User: The target is a Methanobrevibacter protein adenylyltransferase: MIQVSPDEMEIIINIIQKHAKNCKVLIFGSRLKGNNKKFSDLDLAFICNEGLGLKRRINLDIKFEESDLPYKVDVVDYNEASKEFKKIIDEKNKKIWDNSG
The starting nanobody is: QVQLVESGGALVQPGGSLRLSCAASGFKGEIYLVRWYRQAPGKEREWVAGMIVVLDMTSYEDSVKGRFTISRDDARNTVYLQMNSLKPEDTAVYYCNVLQPDDYWGQGTQVTVSS

The two are predicted to dock like this:
Amino acid sequence: MIQVSPDEMEIIINIIQKHAKNCKVLIFGSRLKGNNKKFSDLDLAFICNEGLGLKRRINLDIKFEESDLPYKVDVVDYNEASKEFKKIIDEKNKKIWDNSG
Amino acid sequence: QVQLVESGGALVQPGGSLRLSCAASGFKGEIYLVRWYRQAPGKEREWVAGMIVVLDMTSYEDSVKGRFTISRDDARNTVYLQMNSLKPEDTAVYYCNVLQPDDYWGQGTQVTVSS
């Protein structure tokens, strides 16, 4: 079970819809595994055509920080991730959004 | 194009049950959120229930918890709201809302709970 409440997930999905609509978005990391601590970040990987890009990454960071979410959201541009980090993401994730085409 | 058509609203006595349907057509790809809202006369539209489709996560407004159940039939592309133990306070126009990736709204279906 994902360690994100339904109300929190609605906030996350609405931010994605407004600011990264044409991407695929995956949850990975500790909150997917169900062993997170209450201080753990939520890890989101963004897979977009031509990459997420710096402008959208900064805007997403701002929108998540301004939101009512009770934790920090780590925004990862998948296209910029190392081969090793991509492997970590690819091994265990849950898709929450896919409007990438 | 994209259409949402609600049905199932009716006049029912207190304690009764209704199942609302929201038939969705013309959508391409995954539906992300499905929601039910209601609006009673003289009040603002209020959220009733929601489903985060890809995660099968559901949530409910406190006054309907245990009485209402949101569900979805993927094969028919239809969203349901099963309403049990209906009360006069549930009287409202009920609206279906779908996010994919834009918001789409139905026109609403009237539910009246009255003796």
């Amino acid at each position: 079970m994902i360690q994100v409440s339904p109300d929190e997930m609605e906030i996350i999905i609405n931010i994605i819809q407004k600011h990264a609509k044409n991407c695929k978005v995956l949850i990975f990391g500790s909150r997917l595994k169900g062993n997170n601590k209450k201080f753990s970040d939520l890890d989101l990987a963004f897979i977009c055509n031509e990459g997420l890009g710096l402008k959208r990454r900064i805007n997403l960071d701002i929108k998540f920080e301004e939101s009512d979410l009770p934790y920090k959201v780590d925004v990862v541009d998948y296209n910029e991730a190392s081969k090793e980090f991509k492997k970590i993401i690819d091994e265990k994730n849950k898709k929450i959004w896919d409007n990438s085409g | 194009q994209v259409q949402l058509v609600e049905s199932g609203g009716a006049l029912v006595q207190p304690g009764g049950s209704l199942r609302l349907s929201c038939a969705a057509s013309g959508f391409k790809g995954e539906i992300y959120l499905v929601r039910w809202y209601r609006q009673a006369p003289g009040k603002e539209r209020e959220w009733v229930a929601g489903m985060i489709v890809v995660l099968d996560m559901t949530s409910y407004e406190d006054s309907v918890k245990g009485r209402f159940t949101i569900s979805r039939d993927d094969a028919r592309n239809t969203v349901y709201l099963q309403m049990n133990s209906l009360k006069p306070e549930d009287t409202a126009v009920y609206y279906c809302n779908v996010l994919q990736p834009d918001d789409y709204w139905g026109q609403g279906t009237q539910v009246t709970v009255s003796s």
How does it sit?

Expert: Its CDR1 and CDR3 reach the target's helix around E10 and Q17 and its strand around W97, while CDR2 covers the hydrophobic patch of target I2, M9 and I96. Binder E30, R35 and D102 form salt bridges with target K95, E10 and K21, respectively. Numbering is sequential along each chain, without an antibody scheme. All structures and outcomes here come from computation, not experiment.

User: Binder I52 touches target P6, M9 and I13; binder V54 and L55 meet target I96, with L55 also reaching I2, M9 and K94. Does a candidate with I52->V, V54->Q and L55->F hold on as well?

Expert: Yes, and it is predicted to hold even better, becoming the baseline for further swaps. V52 keeps only target M9, Q54 hydrogen-bonds to the target's K95 backbone, and F55 retains leucine's partners. The added bond or broader ring may help, but neither is isolated.

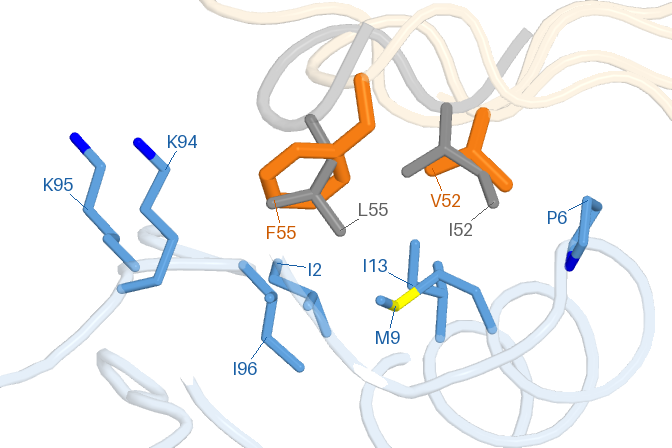
L55->F and I52->V near target M9 and I96, with old side chains gray, new ones orange and target residues blue. Each close-up shows one of several predicted models, with close polar atoms joined by dashes; the description keeps to bonds found in a majority of the models.

User: Binder Y32 rests against target W97 and hydrogen-bonds to the D98 backbone. Would Y32->F hurt?

Expert: Yes, it's predicted to hurt. F32 still meets target W97, so the missing hydroxyl and its backbone bond are the likely cause.

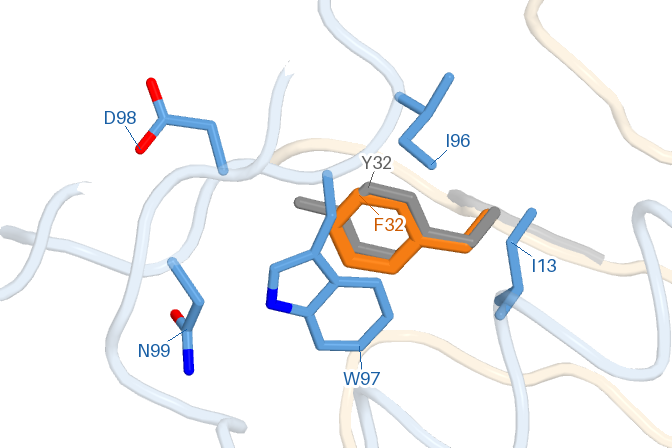
Y32->F beside target W97 and D98.

User: Binder S59 grazes target P6, D7 and E10. Tell me if S59->N with Y32->Q compromises binding.

Expert: Yes, predicted binding suffers. The pose shifts, N59 only brushes target D7, and Q32 keeps target W97 without bonding to D98. That again suggests tyrosine's bond matters, though either swap could contribute.

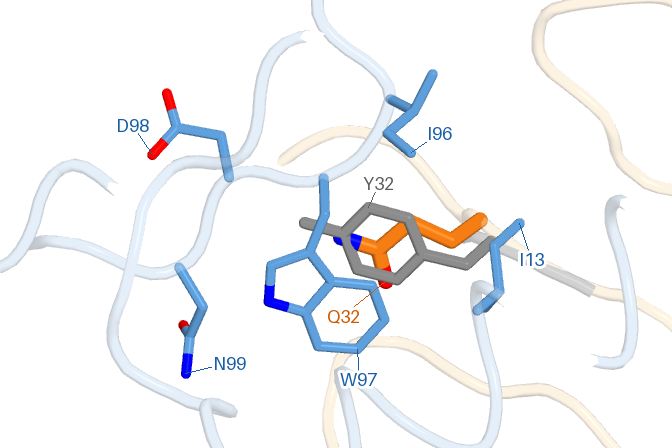
Y32->Q beside target W97 and D98.

User: Binder V52 sits against target M9. Does V52->L outperform the baseline?

Expert: No, it is predicted to do far worse. No reliable pose emerges, so contacts can't explain it; leucine's longer, differently branched side chain may fit poorly against the helix.

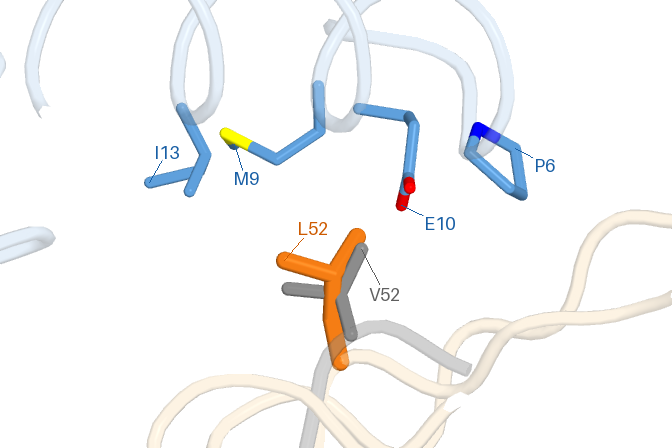
V52->L near target P6, M9 and I13.

User: Binder F55 covers target I2, M9, K94 and I96. With F55->I and V52->A, does the candidate hold on as well?

Expert: No, its modelled hold is far weaker. A52 keeps target M9, but I55 loses target I96 and binder M57 leaves target M9. Binder Q54 and S59 pick up target I96 and P6, respectively. Shrinking both side chains probably leaves the hydrophobic patch underfilled.

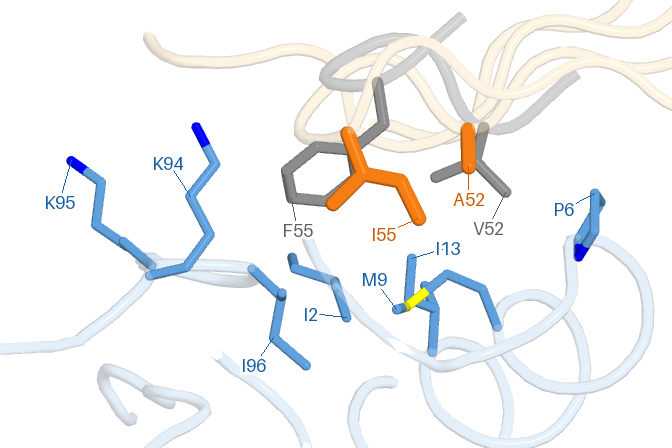
F55->I and V52->A around target M9 and I96.

User: Binder G50 and D103 make no lasting target contact. Would G50->S with D103->E hurt?

Expert: No, the pair is expected to help, and both join the baseline. S50 hydrogen-bonds to target E10, while E103 stays unengaged. A small donor beside that carboxylate is the plausible reason, though the swaps aren't separated.

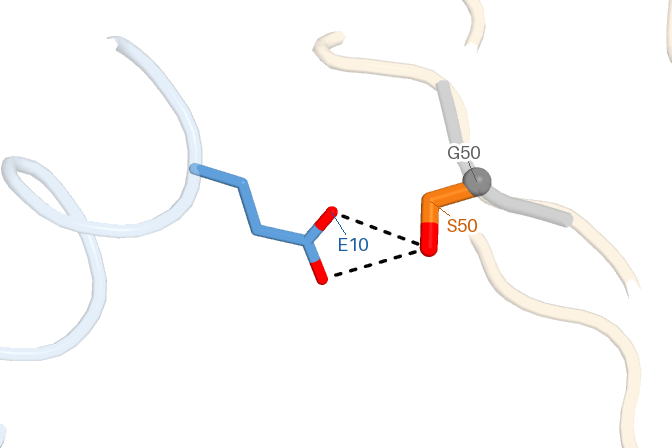
G50->S beside target E10.

User: Binder L99, in CDR3, leans on target Q17. Tell me if L99->I compromises binding.

Expert: No, predicted binding is about the same, and leucine stays. I99 touches target Q17 and W97, apparently serving as an equivalent hydrophobic filler.

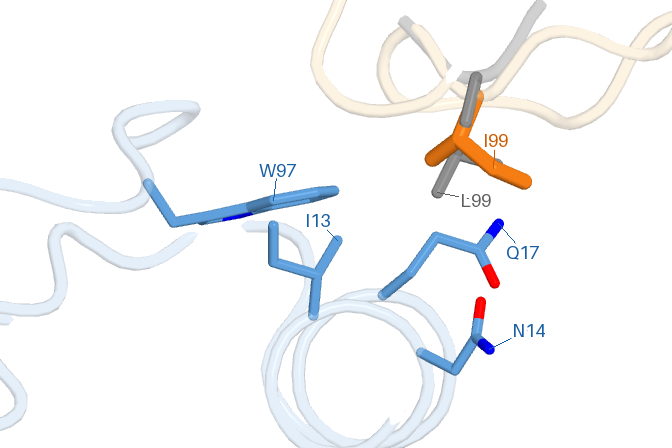
L99->I near target Q17 and W97.

User: Binder L33 lies against target E10 and I13. Does L33->W with L99->V outperform the baseline?

Expert: No, it falls far behind in the predictions. The binder cannot be placed with confidence. Tryptophan may crowd the helix, or valine may be too short to replace leucine.

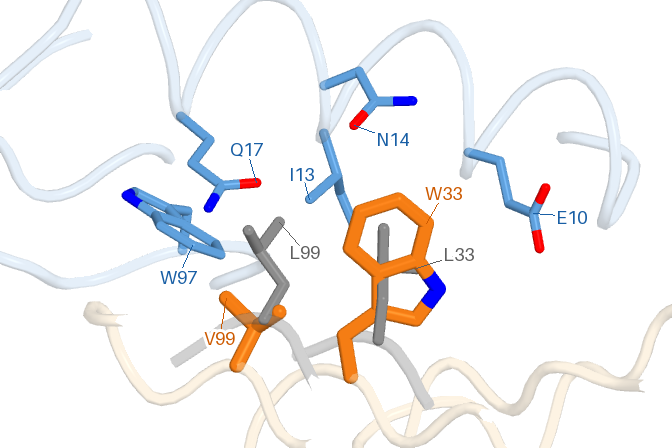
L33->W and L99->V near target E10, I13 and Q17.

User: Binder Q54 bonds to the target's K95 backbone. Does Q54->W hold on as well?

Expert: No, it is predicted to hold less well. W54 lies across target K95, I96 and W97 but loses the bond. Extra surface contact seemingly cannot replace a polar partner for this strand.

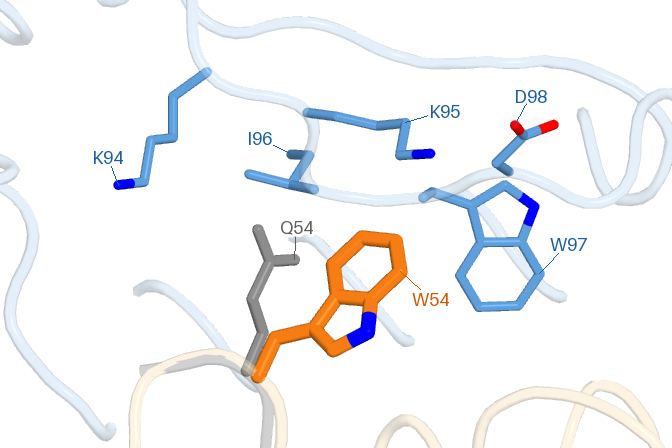
Q54->W along target K95, I96 and W97.

User: Binder D102 pairs with target K21. Would D102->Q hurt?

Expert: Yes, it's expected to weaken binding. Neutral Q102 only skims target K21, which suggests that the charge attraction matters.

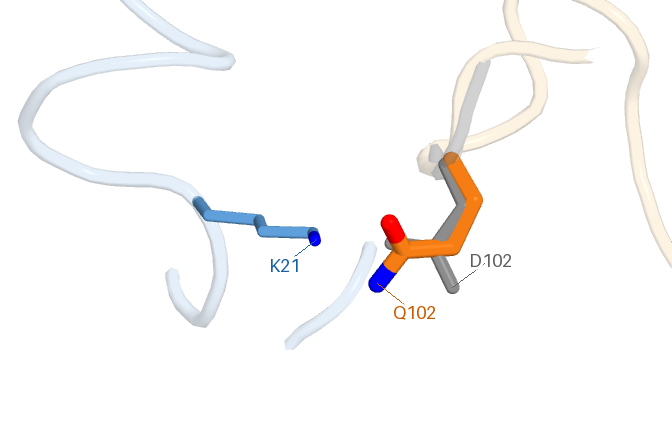
D102->Q beside target K21.

User: Binder Q100 has no steady partner on the target. Tell me if Q100->S compromises binding.

Expert: It doesn't; it strengthens predicted binding and is carried forward. S100 also lacks a partner, but binder R35 regains a hydrogen bond to target N14 seen in the starting design. The effect may be indirect, through how CDR3 settles.

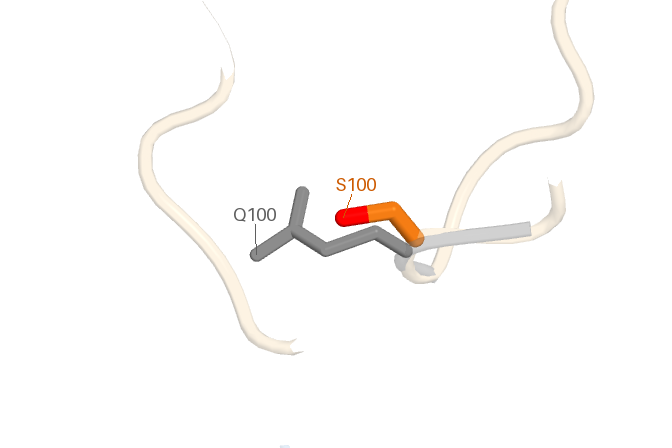
Q100->S, with no target residue close enough to draw.

User: Binder F55 covers the hydrophobic patch, S59 now bonds to target D7, and L99 touches target Q17 and W97. Does combining F55->P, S59->R and L99->F beat the baseline?

Expert: No, it is predicted to underperform. R59 touches target P6 and D7 and forms a salt bridge with E10, while F99 adds target I13 and N14. However, P55 keeps only target M9, and binder Q54 loses its backbone bond. The losses along the strand may outweigh the gains.

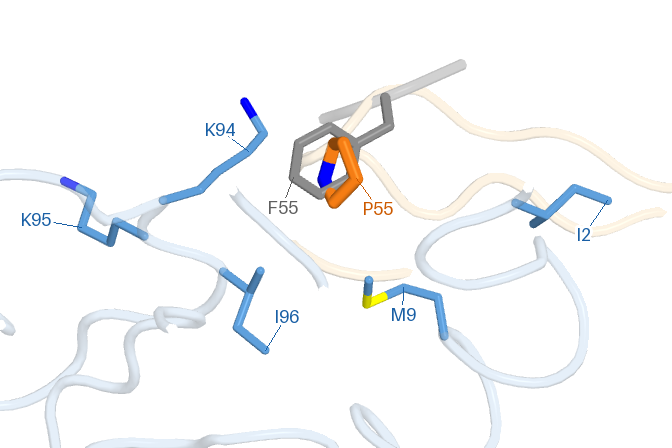
F55->P near target I2, M9, K94 and I96.

User: With L99->Q alone, facing target Q17 and W97, does the binder hold on as well?

Expert: No, its computed hold is far weaker. Q99 touches target I13 and W97 but leaves Q17. Despite some new contacts elsewhere, binder R35 and S50 lose their hydrogen bonds, and F55 loses target M9. A polar group here probably unsettles the wider interface.

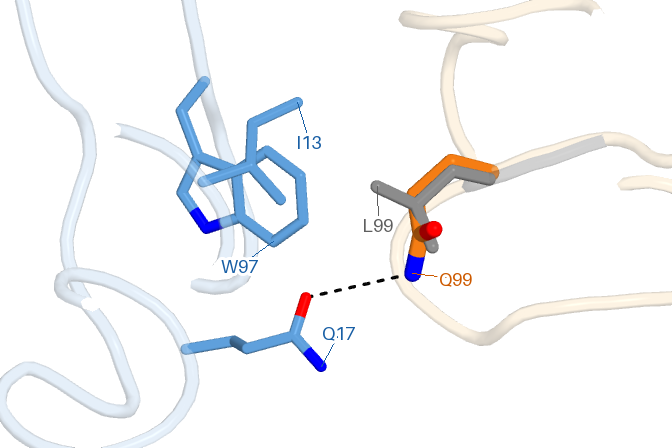
L99->Q near target I13, Q17 and W97, with the old binder laid onto the new pose.

User: Binder Y32 and L99 both touch target W97. Would Y32->F with L99->D hurt?

Expert: Yes, it's predicted to hurt badly. There is no dependable pose to inspect. Y32->F is already unfavorable alone, and a charge replacing hydrophobic leucine plausibly adds to the damage.

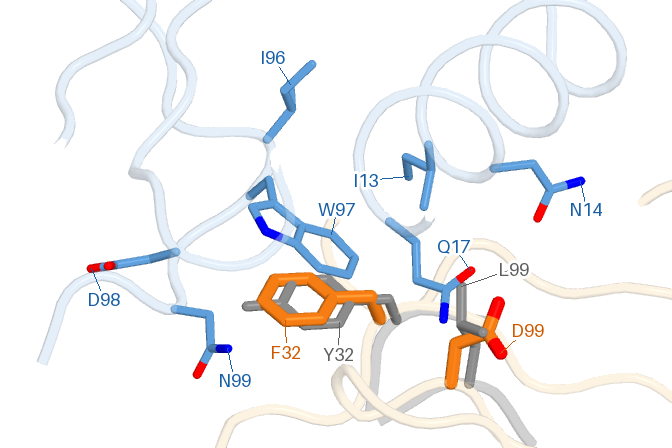
Y32->F and L99->D near target Q17, W97 and D98.

User: On the present baseline, where binder L99 meets target Q17 and W97, tell me if L99->I compromises binding.

Expert: No, predicted binding is again about level, so leucine remains. I99 keeps both partners, and binder V52 adds target E10. Similar size and hydrophobicity likely explain the tolerance.

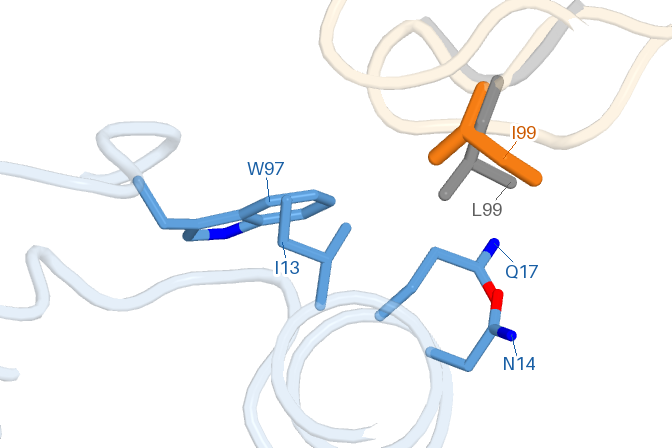
L99->I beside target Q17 and W97.

User: Binder G29, in CDR1, has no consistent target contact. Does G29->K outperform the baseline?

Expert: Yes, it is predicted to bind better and becomes the baseline. K29 hydrogen-bonds to target N99, probably because lysine's long side chain reaches a loop that glycine cannot.

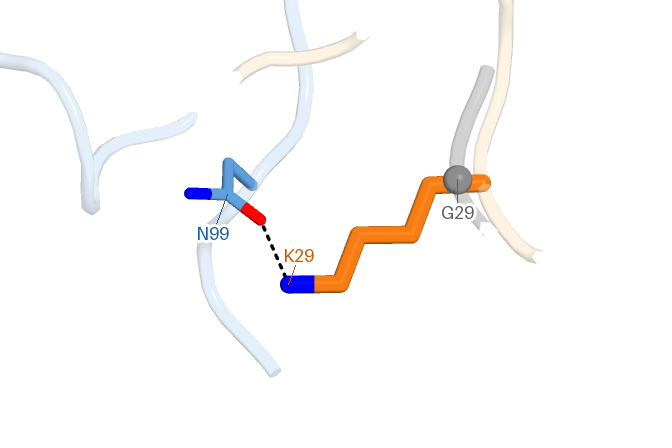
G29->K beside target N99.

User: Binder M57 touches target P6 and M9. Binder P101 nestles against target K21, W97 and N99, its backbone bonding to Q17. Does M57->A with P101->N hold on as well?

Expert: No, it is predicted to hold far less well. A57 keeps only target P6. N101 makes backbone hydrogen bonds to target Q17 and K21 but loses proline's packing, and binder L99 leaves target W97. Lost nonpolar contact is the likely cost, though neither swap can be singled out.

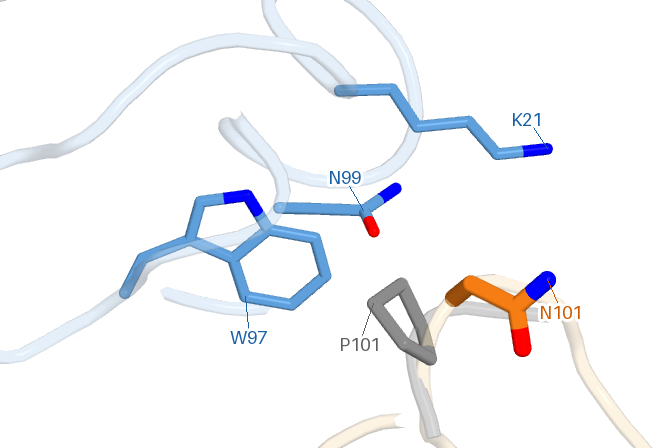
P101->N near target K21, W97 and N99.

User: Which design comes out best?

Expert: The one carrying G29->K, G50->S, I52->V, V54->Q, L55->F, Q100->S and D103->E, whose modelled interface is confident and far better than the start's. Its sequence is: QVQLVESGGALVQPGGSLRLSCAASGFKKEIYLVRWYRQAPGKEREWVASMVVQFDMTSYEDSVKGRFTISRDDARNTVYLQMNSLKPEDTAVYYCNVLSPDEYWGQGTQVTVSS

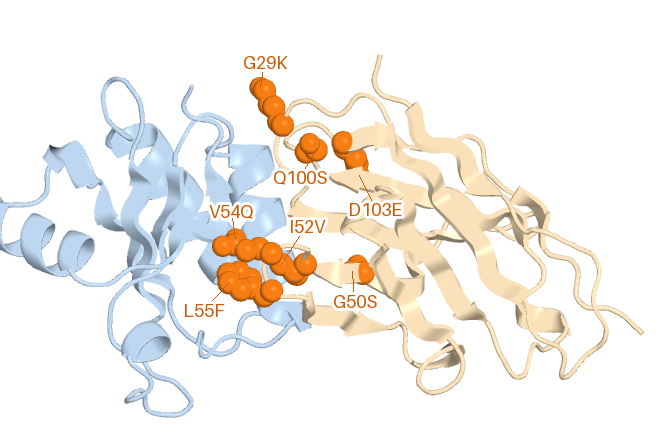
The whole final complex, target pale blue and binder pale orange, with side chains that differ from the start as orange spheres.

User: What does this target want from a binder?

Expert: The predictions favor closely fitted hydrophobic side chains: binder V52, F55 and M57 around target M9, L33 against target I13, and P101 with leucine or isoleucine at binder 99 against target W97.

Around these, they favor well-placed polar partners. Binder Y32 and Q54 bond to the target strand's backbone, R35 and S50 engage target E10, S59 meets target D7, K29 reaches target N99, and acidic D102 pairs with target K21. Serine at binder 100 appears to help indirectly.

They argue against removing the hydroxyl at binder 32 or the charge at 102, and against leucine at 52, tryptophan at 54 or a polar residue at 99. Enlarging 33, shrinking 55 or 57, and replacing P101 also look risky, although that evidence comes only from combined swaps.